# Designing a nanobody against a Bacteroides cAMP-binding protein

Target, a cAMP-binding protein from Bacteroides reticulotermitis: MDTFNRFMRREEYDVLCAFIKEHGILKEYKKEAYFIAMGAHACKLGIVLKGCFRYYTYDAEGRNSTITYGFVGDVVSSYSCMMMNCPSVVCIDALDDSEVIEITYSQLMELYQEYPQLRAVIAEVLLLQRWKENIEIKSGSLHGRYQSLKERCPRIEQLISQKEIASFLGITPEYFSNLRKKLTLEEAKDIS

Starting nanobody, numbered sequentially along the chain: EVQLVESGGGVVQPGGSLRLSCAASGSLDNVVIAAWYRQAPGKQRELVALITQGGVTHSADSVKGRFTISRVNAKDTVYLQMNSLRPEDTALYYCYMVEQEENSATHYWGQGTLVTVSS

Predicted structure:
Amino acid sequence: MDTFNRFMRREEYDVLCAFIKEHGILKEYKKEAYFIAMGAHACKLGIVLKGCFRYYTYDAEGRNSTITYGFVGDVVSSYSCMMMNCPSVVCIDALDDSEVIEITYSQLMELYQEYPQLRAVIAEVLLLQRWKENIEIKSGSLHGRYQSLKERCPRIEQLISQKEIASFLGITPEYFSNLRKKLTLEEAKDIS
Amino acid sequence: EVQLVESGGGVVQPGGSLRLSCAASGSLDNVVIAAWYRQAPGKQRELVALITQGGVTHSADSVKGRFTISRVNAKDTVYLQMNSLRPEDTALYYCYMVEQEENSATHYWGQGTLVTVSS
């Protein structure tokens, strides 16, 4: 749920990322391996160096429902559940062979003990990001949400399936295909 | 070479009960997710219920209150208790488990056990 998106960045995000890079340990994840499974207690976070991760839950029909992604440069974490000491409400799995530089919860708490304002600002940044995402879903267009996703990952359609992207957007794969055709035609007109 | 073996399927009248079980043919160490899926003819496979290593369960809305998933971690056995069965529950039921090693996962699927609910 709480994804550290580098495109919502503040100086405090860079401080956290630098700490992770300096003190973290490189871990590899094969495609379909779990960073965390739903119901487990999170005790780590990391920066994605290669590949990508999916945050998902299950919809009312029992299908995987993609909540968001962690792309290269993002922090991957079930952060709020970890900080609140409750079981993760999502699964986070690798959609491709991935590499993460990871720190433990204990290391994060050591950082926050030395820099208590960093913890507070990170929480505020995540809250603001949450509001912006909610507003986009409630008040934005589907086209705008798709463009925002492409800005986060320009190669998104080369890395993950159209079915997964459609799941993230909350639409059918057929509707997504039609959306892509419409946008391609509009781009061709603009080039003329 | 580990295989998942389902049992407990069969024919039952509406309102009846069945208990499905699934056992691994060998020992699995770190099963992070275990689940039951089902597939009716002409439909896509759908999640029925899952249980995590931590004991958290999730069920599809269509079966909530009627089906209960459980597991015995020491024996790598997963159960699905199905109560108040309806004709629309007729499907092939598959056991599914994910074993996570340090940096990789192995996904296991059973062959399926048929559940038929008819009068």
């Amino acid at each position: 749920m709480d994804t550290f998106n580098r495109f919502m960045r503040r100086e405090e995000y860079d401080v956290l990322c630098a700490f992770i890079k300096e003190h973290g340990i490189l871990k590899e994840y094969k495609k379909e391996a779990y960073f965390i499974a739903m119901g487990a207690h999170a005790c780590k976070l990391g920066i994605v160096l290669k590949g990508c991760f999916r945050y998902y839950t299950y919809d009312a029909e029992g299908r995987n429902s993609t909540i968001t992604y962690g792309f290269v440069g993002d922090v991957v974490s079930s952060y709020s559940c970890m900080m609140m000491n409750c079981p993760s409400v999502v699964c986070i799995d690798a959609l491709d062979d991935s590499e993460v530089i990871e720190i433990t919860y204990s290391q994060l708490m050591e950082l926050y003990q030395e820099y208590p304002q960093l913890r507070a600002v990170i929480a505020e940044v995540l809250l603001l990001q949450r509001w912006k995402e909610n507003i986009e879903i409630k008040s934005g267009s589907l086209h705008g949400r798709y463009q925002s996703l492409k800005e986060r990952c320009p190669r998104i359609e080369q890395l993950i399936s159209q079915k997964e992207i459609a799941s993230f957007l909350g639409i059918t794969p057929e509707y997504f295909s039609n959306l892509r055709k419409k946008l391609t035609l509009e781009e061709a007109k603009d080039i003329s | 070479e580990v295989q998942l073996v389902e049992s407990g399927g069969g024919v039952v009248q509406p309102g009846g009960s069945l208990r499905l079980s699934c056992a691994a043919s060998g020992s699995l160490d770190n099963v992070v997710i275990a689940a039951w899926y089902r597939q009716a003819p002409g439909k896509q496979r759908e999640l029925v219920a899952l249980i995590t290593q931590g004991g958290v369960t999730h069920s599809a809305d269509s079966v909530k209150g009627r089906f209960t998933i459980s597991r015995v971690n020491a024996k790598d056995t997963v159960y699905l208790q199905m109560n108040s069965l309806r004709p629309e529950d007729t499907a092939l039921y598959y056991c599914y488990m994910v074993e996570q090693e340090e940096n990789s996962a192995t996904h296991y699927w059973g062959q399926g056990t048929l559940v038929t609910v008819s009068s």

All structures and binding outcomes here are computer predictions, not measurements.

## Candidate 1

Q: What happens with T52S+E102D, in the binder's CDR2 and CDR3?

A: The modelled interaction gets stronger. Binder Thr52 rests against target Met38, whereas the smaller serine lies against target Gly39 and hydrogen-bonds to its backbone. Binder His58 now reaches Met38. Position 102 loses only a faint touch on target Lys27, so serine is the likelier contributor. This candidate becomes the template, the best design so far.

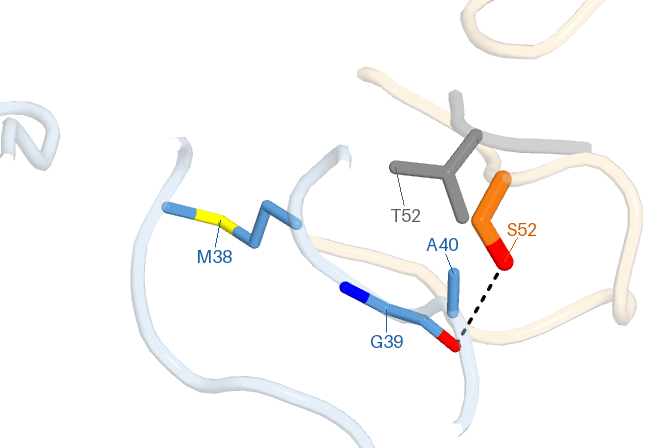
T52S near target Met38, Gly39 and Ala40, with the old side chain gray, the new one orange and target residues blue. Dashes in these pictures mark polar contacts in a single prediction; a bond that most other predictions lack is treated as absent in the text.

## Candidate 2

Q: How does the template respond to L50W+S104W?

A: Computed binding goes down sharply. In the template, CDR2's Leu50 meets target Tyr58 and CDR3's Ser104 meets target Lys30. Bulky tryptophans may crowd either site, but no reliable pose emerges to show which. Neither swap stays.

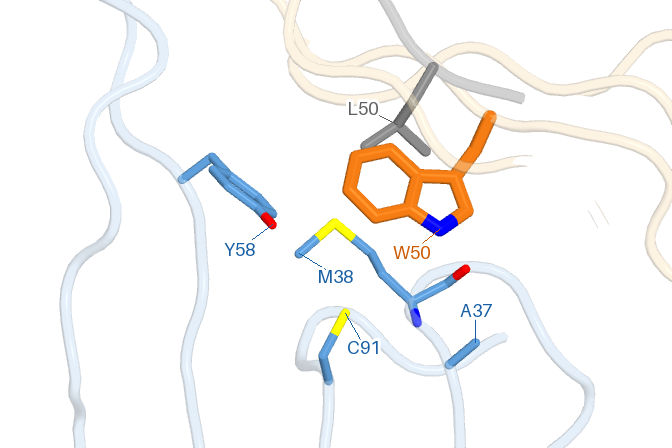
L50W with target Ala37, Met38, Tyr58 and Cys91.

## Candidate 3

Q: What does L50F+S52R do within CDR2?

A: It underperforms badly in silico and is dropped. Phenylalanine replaces the leucine against target Tyr58, and a long, charged arginine replaces the serine bonded to target Gly39. Either could be too large, though the uncertain structure cannot confirm it.

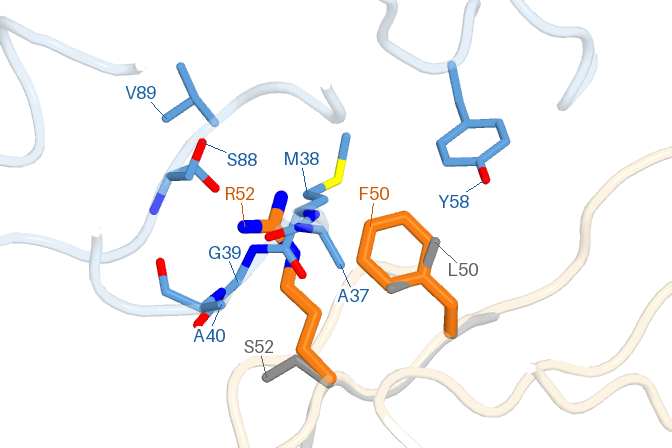
L50F+S52R overlaid on the template's pose, near target Met38, Gly39 and Tyr58.

## Candidate 4

Q: Where does G54L+N103D, spanning CDR2 and CDR3, take the design?

A: Computed binding goes up. Binder Gly54 has no stable contact, while leucine reaches target Ala40 and His41. Binder Tyr37 also gains a hydrogen bond to target Tyr58.

Binder Asp103 keeps the backbone bond to target Lys30, but loses asparagine's contact with target Tyr29 and its bond to the backbone of target Glu28. It also puts a negative charge beside that glutamate. Leucine's added packing seems the easier explanation, though neither swap is isolated. Both enter the template.

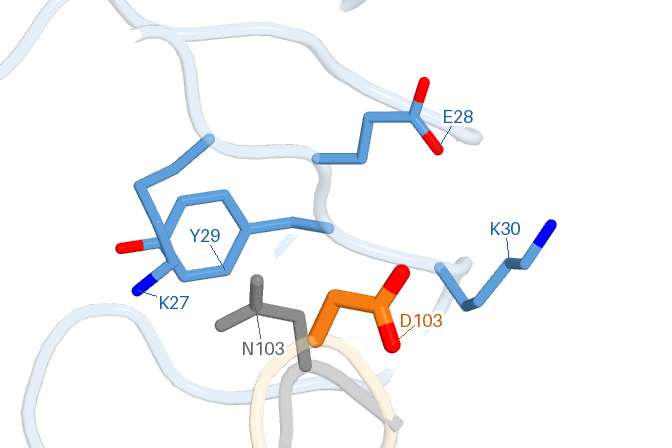
N103D beside target Lys27, Glu28, Tyr29 and Lys30.

## Candidate 5

Q: How does the CDR2 pair L50Y+S52N fare?

A: The modelled interaction gets much weaker, and the template stands. Its Leu50 now touches target Met38 as well as Tyr58, and its Ser52 still bonds to target Gly39. Both replacements can form hydrogen bonds, but their size may not suit these sites. The binder's placement is too uncertain to tell.

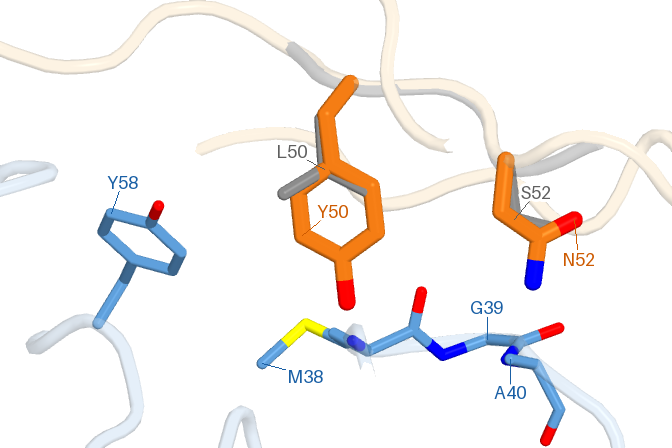
L50Y+S52N overlaid on the template's pose, with target Met38, Gly39, Ala40 and Tyr58.

## Candidate 6

Q: What comes of L50V+D103L?

A: This candidate underperforms heavily in silico and is set aside without a dependable pose. Valine at binder position 50 may fall short of target Met38 and Tyr58. Leucine at 103 removes the repulsion with target Glu28, but brings a greasy side chain near that residue and target Lys30.

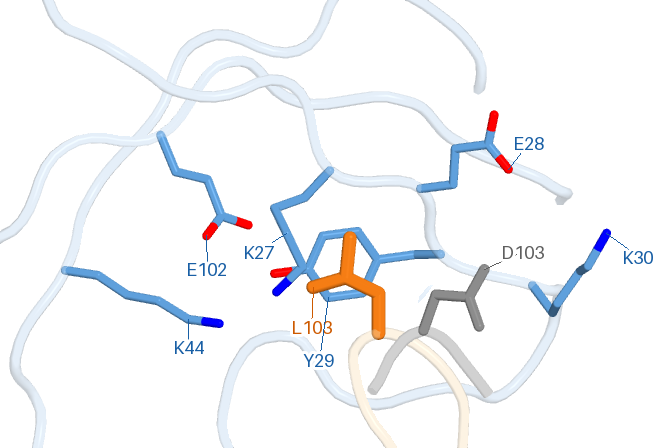
D103L overlaid on the template's pose, near target Glu28, Tyr29 and Lys30.

## Candidate 7

Q: What if S52T+D103N restores two starting residues?

A: Computed binding goes down a long way. Binder Asn103 regains its bond to target Glu28 and its contact with Tyr29. Binder Thr52 still touches target Gly39 but lacks serine's hydrogen bond. The binder also loses Tyr37's bond to target Tyr58 and Leu50's contact with target Met38. These losses appear to outweigh the gains, and the template holds.

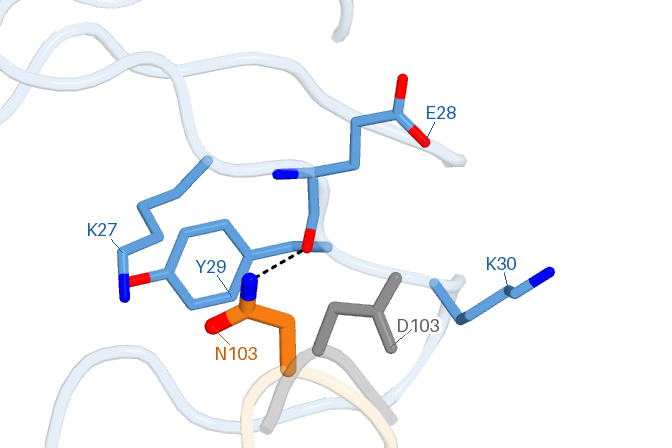
D103N with target Lys27, Glu28, Tyr29 and Lys30.

## Candidate 8

Q: What is the effect of Y96F+S104Y in CDR3?

A: The modelled interaction gets weaker. Binder position 96 gives up a marginal touch on target Tyr34, while Tyr104 meets target Lys30 as serine does. The cost may lie elsewhere: hydrogen bonds disappear from binder Tyr37 to target Tyr58 and from binder His107 to the backbone of target Glu32. The pair is discarded.

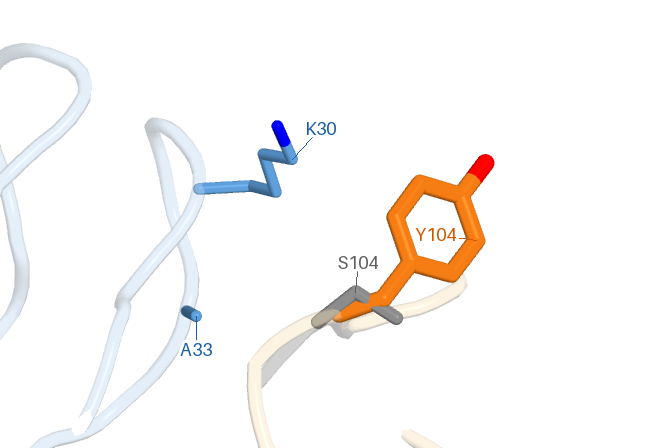
S104Y beside target Lys30 and Ala33.

## Candidate 9

Q: How does I33M+S52N, in CDR1 and CDR2, compare with the template?

A: It underperforms by a wide margin in silico and goes no further. Binder Ile33 sits against target Tyr34 and Ala37, a fit that flexible methionine may not reproduce. Serine's bond to target Gly39 is also at risk. With no trustworthy pose, either swap could be responsible.

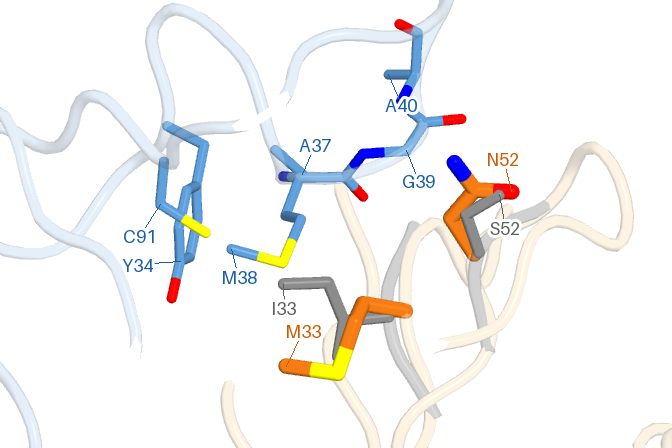
I33M+S52N overlaid on the template's pose, near target Tyr34, Ala37 and Gly39.

## Candidate 10

Q: What follows from V32I+D103G, in CDR1 and CDR3?

A: The pair outperforms the template in silico. Binder Val32 touches target Ala37, whereas the longer isoleucine meets the ring of target Tyr34. Binder Gly103 sheds the charge beside target Glu28 and keeps the backbone bond to Lys30, which needs no side chain. Both changes plausibly help, although binder Leu50 loses target Met38 and binder Ser104 slips from Lys30. This is the new template.

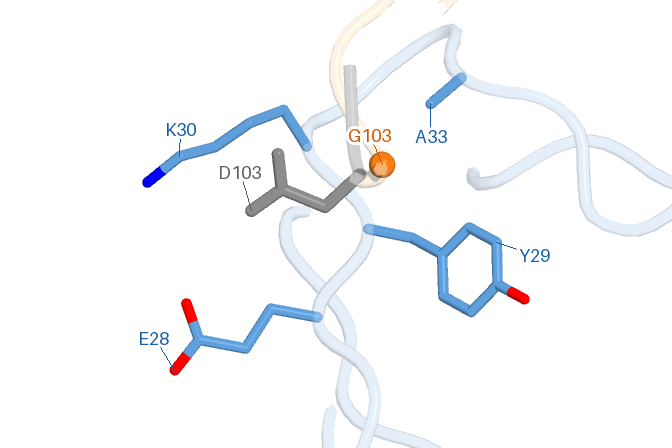
D103G with target Glu28, Tyr29, Lys30 and Ala33.

## Candidate 11

Q: What happens when CDR1 takes I32P+I33V?

A: Computed binding goes down steeply. Binder Pro32 leaves target Tyr34 and only brushes Ala37, while the shorter Val33 merely grazes both. Losing this hydrophobic packing probably explains the drop, and proline may also constrain the loop. The template keeps its isoleucines.

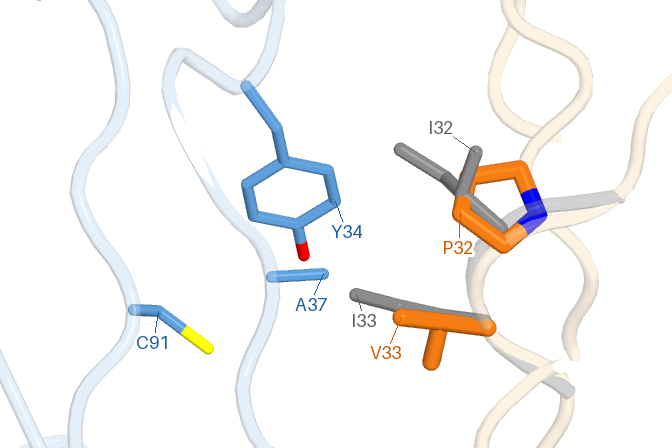
I32P+I33V near target Tyr34, Ala37 and Cys91.

## Candidate 12

Q: How does the design do with I32L+G103K?

A: The modelled interaction gets far weaker, so neither swap is kept. Leucine branches differently from binder Ile32 and may fit target Tyr34 less well. Lysine at 103 could attract target Glu28, but adds bulk and positive charge near target Lys30. No credible pose is available to test these ideas.

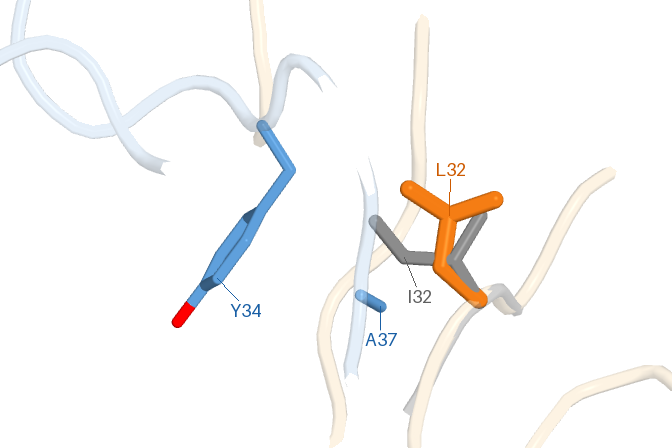
I32L overlaid on the template's pose, with target Tyr34 and Ala37.

## Candidate 13

Q: What does I33S+D102H bring?

A: It underperforms severely in silico, leaving the pose unresolved and the template unchanged. Binder Asp102 only skims target Glu28, so histidine has little contact to disturb. The likelier culprit is the small, polar serine, a poor substitute for binder Ile33 against target Tyr34 and Ala37.

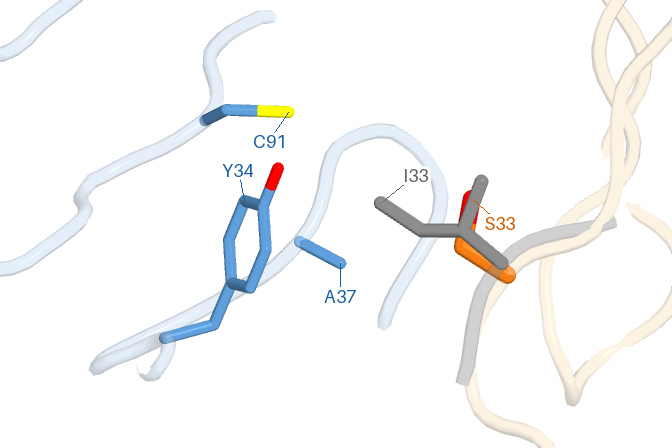
I33S overlaid on the template's pose, with target Tyr34, Ala37 and Cys91.

## Candidate 14

Q: How does CDR3 respond to V98I+H107Y?

A: Computed binding goes down greatly, and the candidate is dropped. Binder Val98 rests on target Tyr34, while binder His107 lies against target Glu32 and bonds to its backbone. Larger residues might disrupt either fit, but the predicted structure is too doubtful to say.

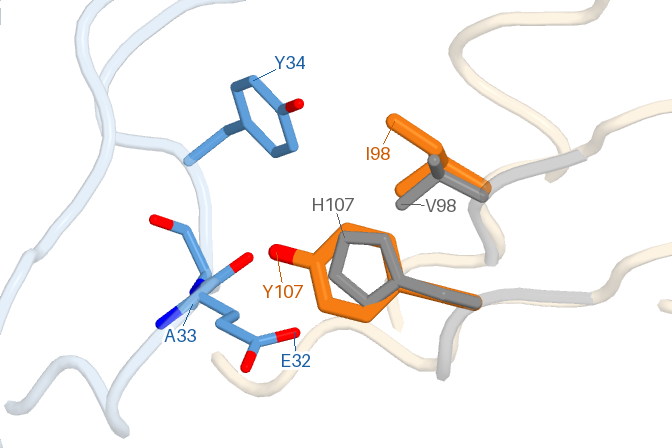
V98I+H107Y overlaid on the template's pose, near target Glu32, Ala33 and Tyr34.

## Candidate 15

Q: What is the result of I32V+G103S?

A: The modelled interaction gets weaker. Binder Val32 moves from target Tyr34 back to Ala37. Binder Ser103 keeps the backbone bond to target Lys30 and touches Glu28, while binder Leu50 regains target Met38. The added contacts do not compensate, which suggests that isoleucine, glycine or both suit these sites better. The template stays.

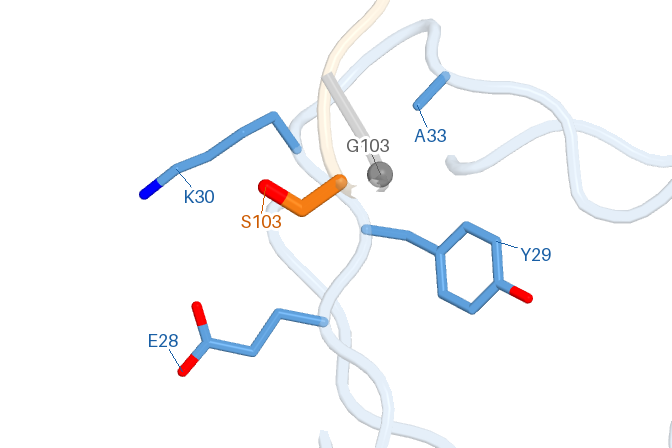
G103S beside target Glu28, Tyr29, Lys30 and Ala33.

## Candidate 16

Q: What about H58F+S104N, in CDR2 and CDR3?

A: Computed binding is essentially unchanged. Binder Phe58 meets target Met38 and Tyr58 just as histidine does, suggesting that either flat ring serves. Binder Asn104 leans on target Lys30, which serine only brushes, with no evident net benefit. The template is retained.

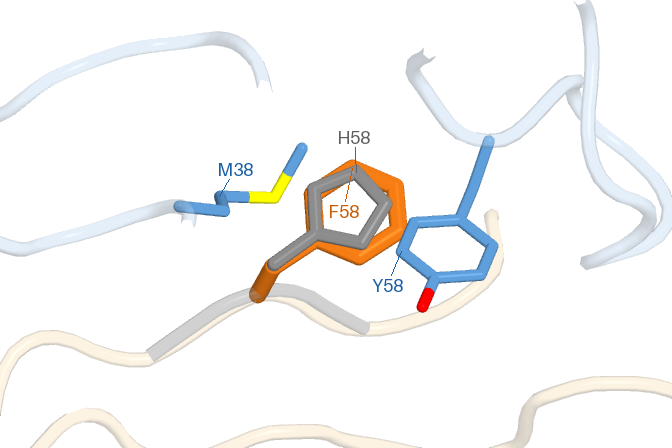
H58F with target Met38 and Tyr58.

## Candidate 17

Q: Where does I33V+Q100D leave the design?

A: It underperforms markedly in silico, with no well-defined pose, and is not adopted. Valine shortens the side chain facing target Tyr34 and Ala37. Binder Gln100 lies against target Ala33 and Tyr34 and bonds to the latter's backbone. Aspartate is shorter and lacks the amide donor, so it may lose that hold.

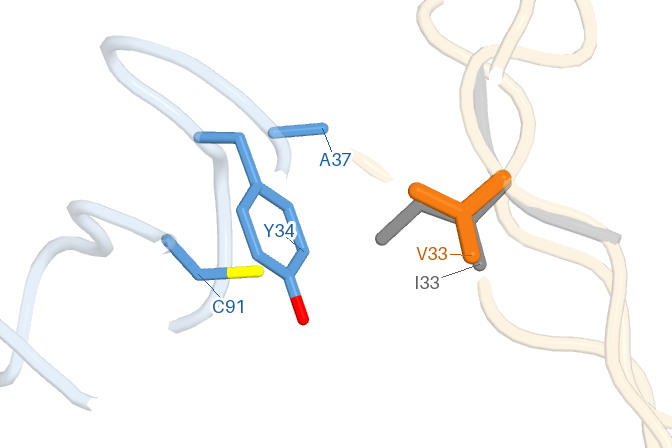
I33V overlaid on the template's pose, near target Tyr34, Ala37 and Cys91.

## The final design

Candidate 10 is the best overall. It carries V32I+T52S+G54L+E102D+N103G relative to the start, which it far outperforms in silico, and its interface is confidently predicted.

Final sequence: EVQLVESGGGVVQPGGSLRLSCAASGSLDNVIIAAWYRQAPGKQRELVALISQLGVTHSADSVKGRFTISRVNAKDTVYLQMNSLRPEDTALYYCYMVEQEDGSATHYWGQGTLVTVSS

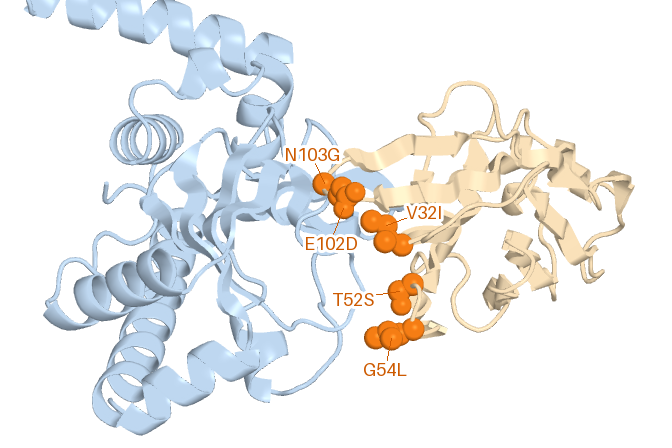
The final complex, with the target pale blue, the binder pale orange and side chains that differ from the start as orange spheres.

## What this target wants

Because swaps come in pairs, preferences at single positions are inferences.

Around target Tyr34 and Ala37, the predictions favor hydrophobic packing from binder Ile32, Ile33 and Val98. Along the neighboring target residues, they favor backbone hydrogen bonds: binder Gln100 to Tyr34, His107 to Glu32, and Gly103 to Lys30. Glycine makes its bond without placing a charge beside target Glu28.

In CDR2, they favor a small hydrogen-bonding serine at 52 for target Gly39, and leucine at 54 for target Ala40 and His41. Target Tyr58 is met by leucine at 50 and a ring at 58, either histidine or phenylalanine. Framework Leu47, never varied, also touches Tyr58 and makes a backbone bond to target Gly62.

The predictions argue against replacing binder Ile33 or Leu50, enlarging Ser52, or putting leucine or lysine at 103. Every candidate with such a swap has much weaker computed binding.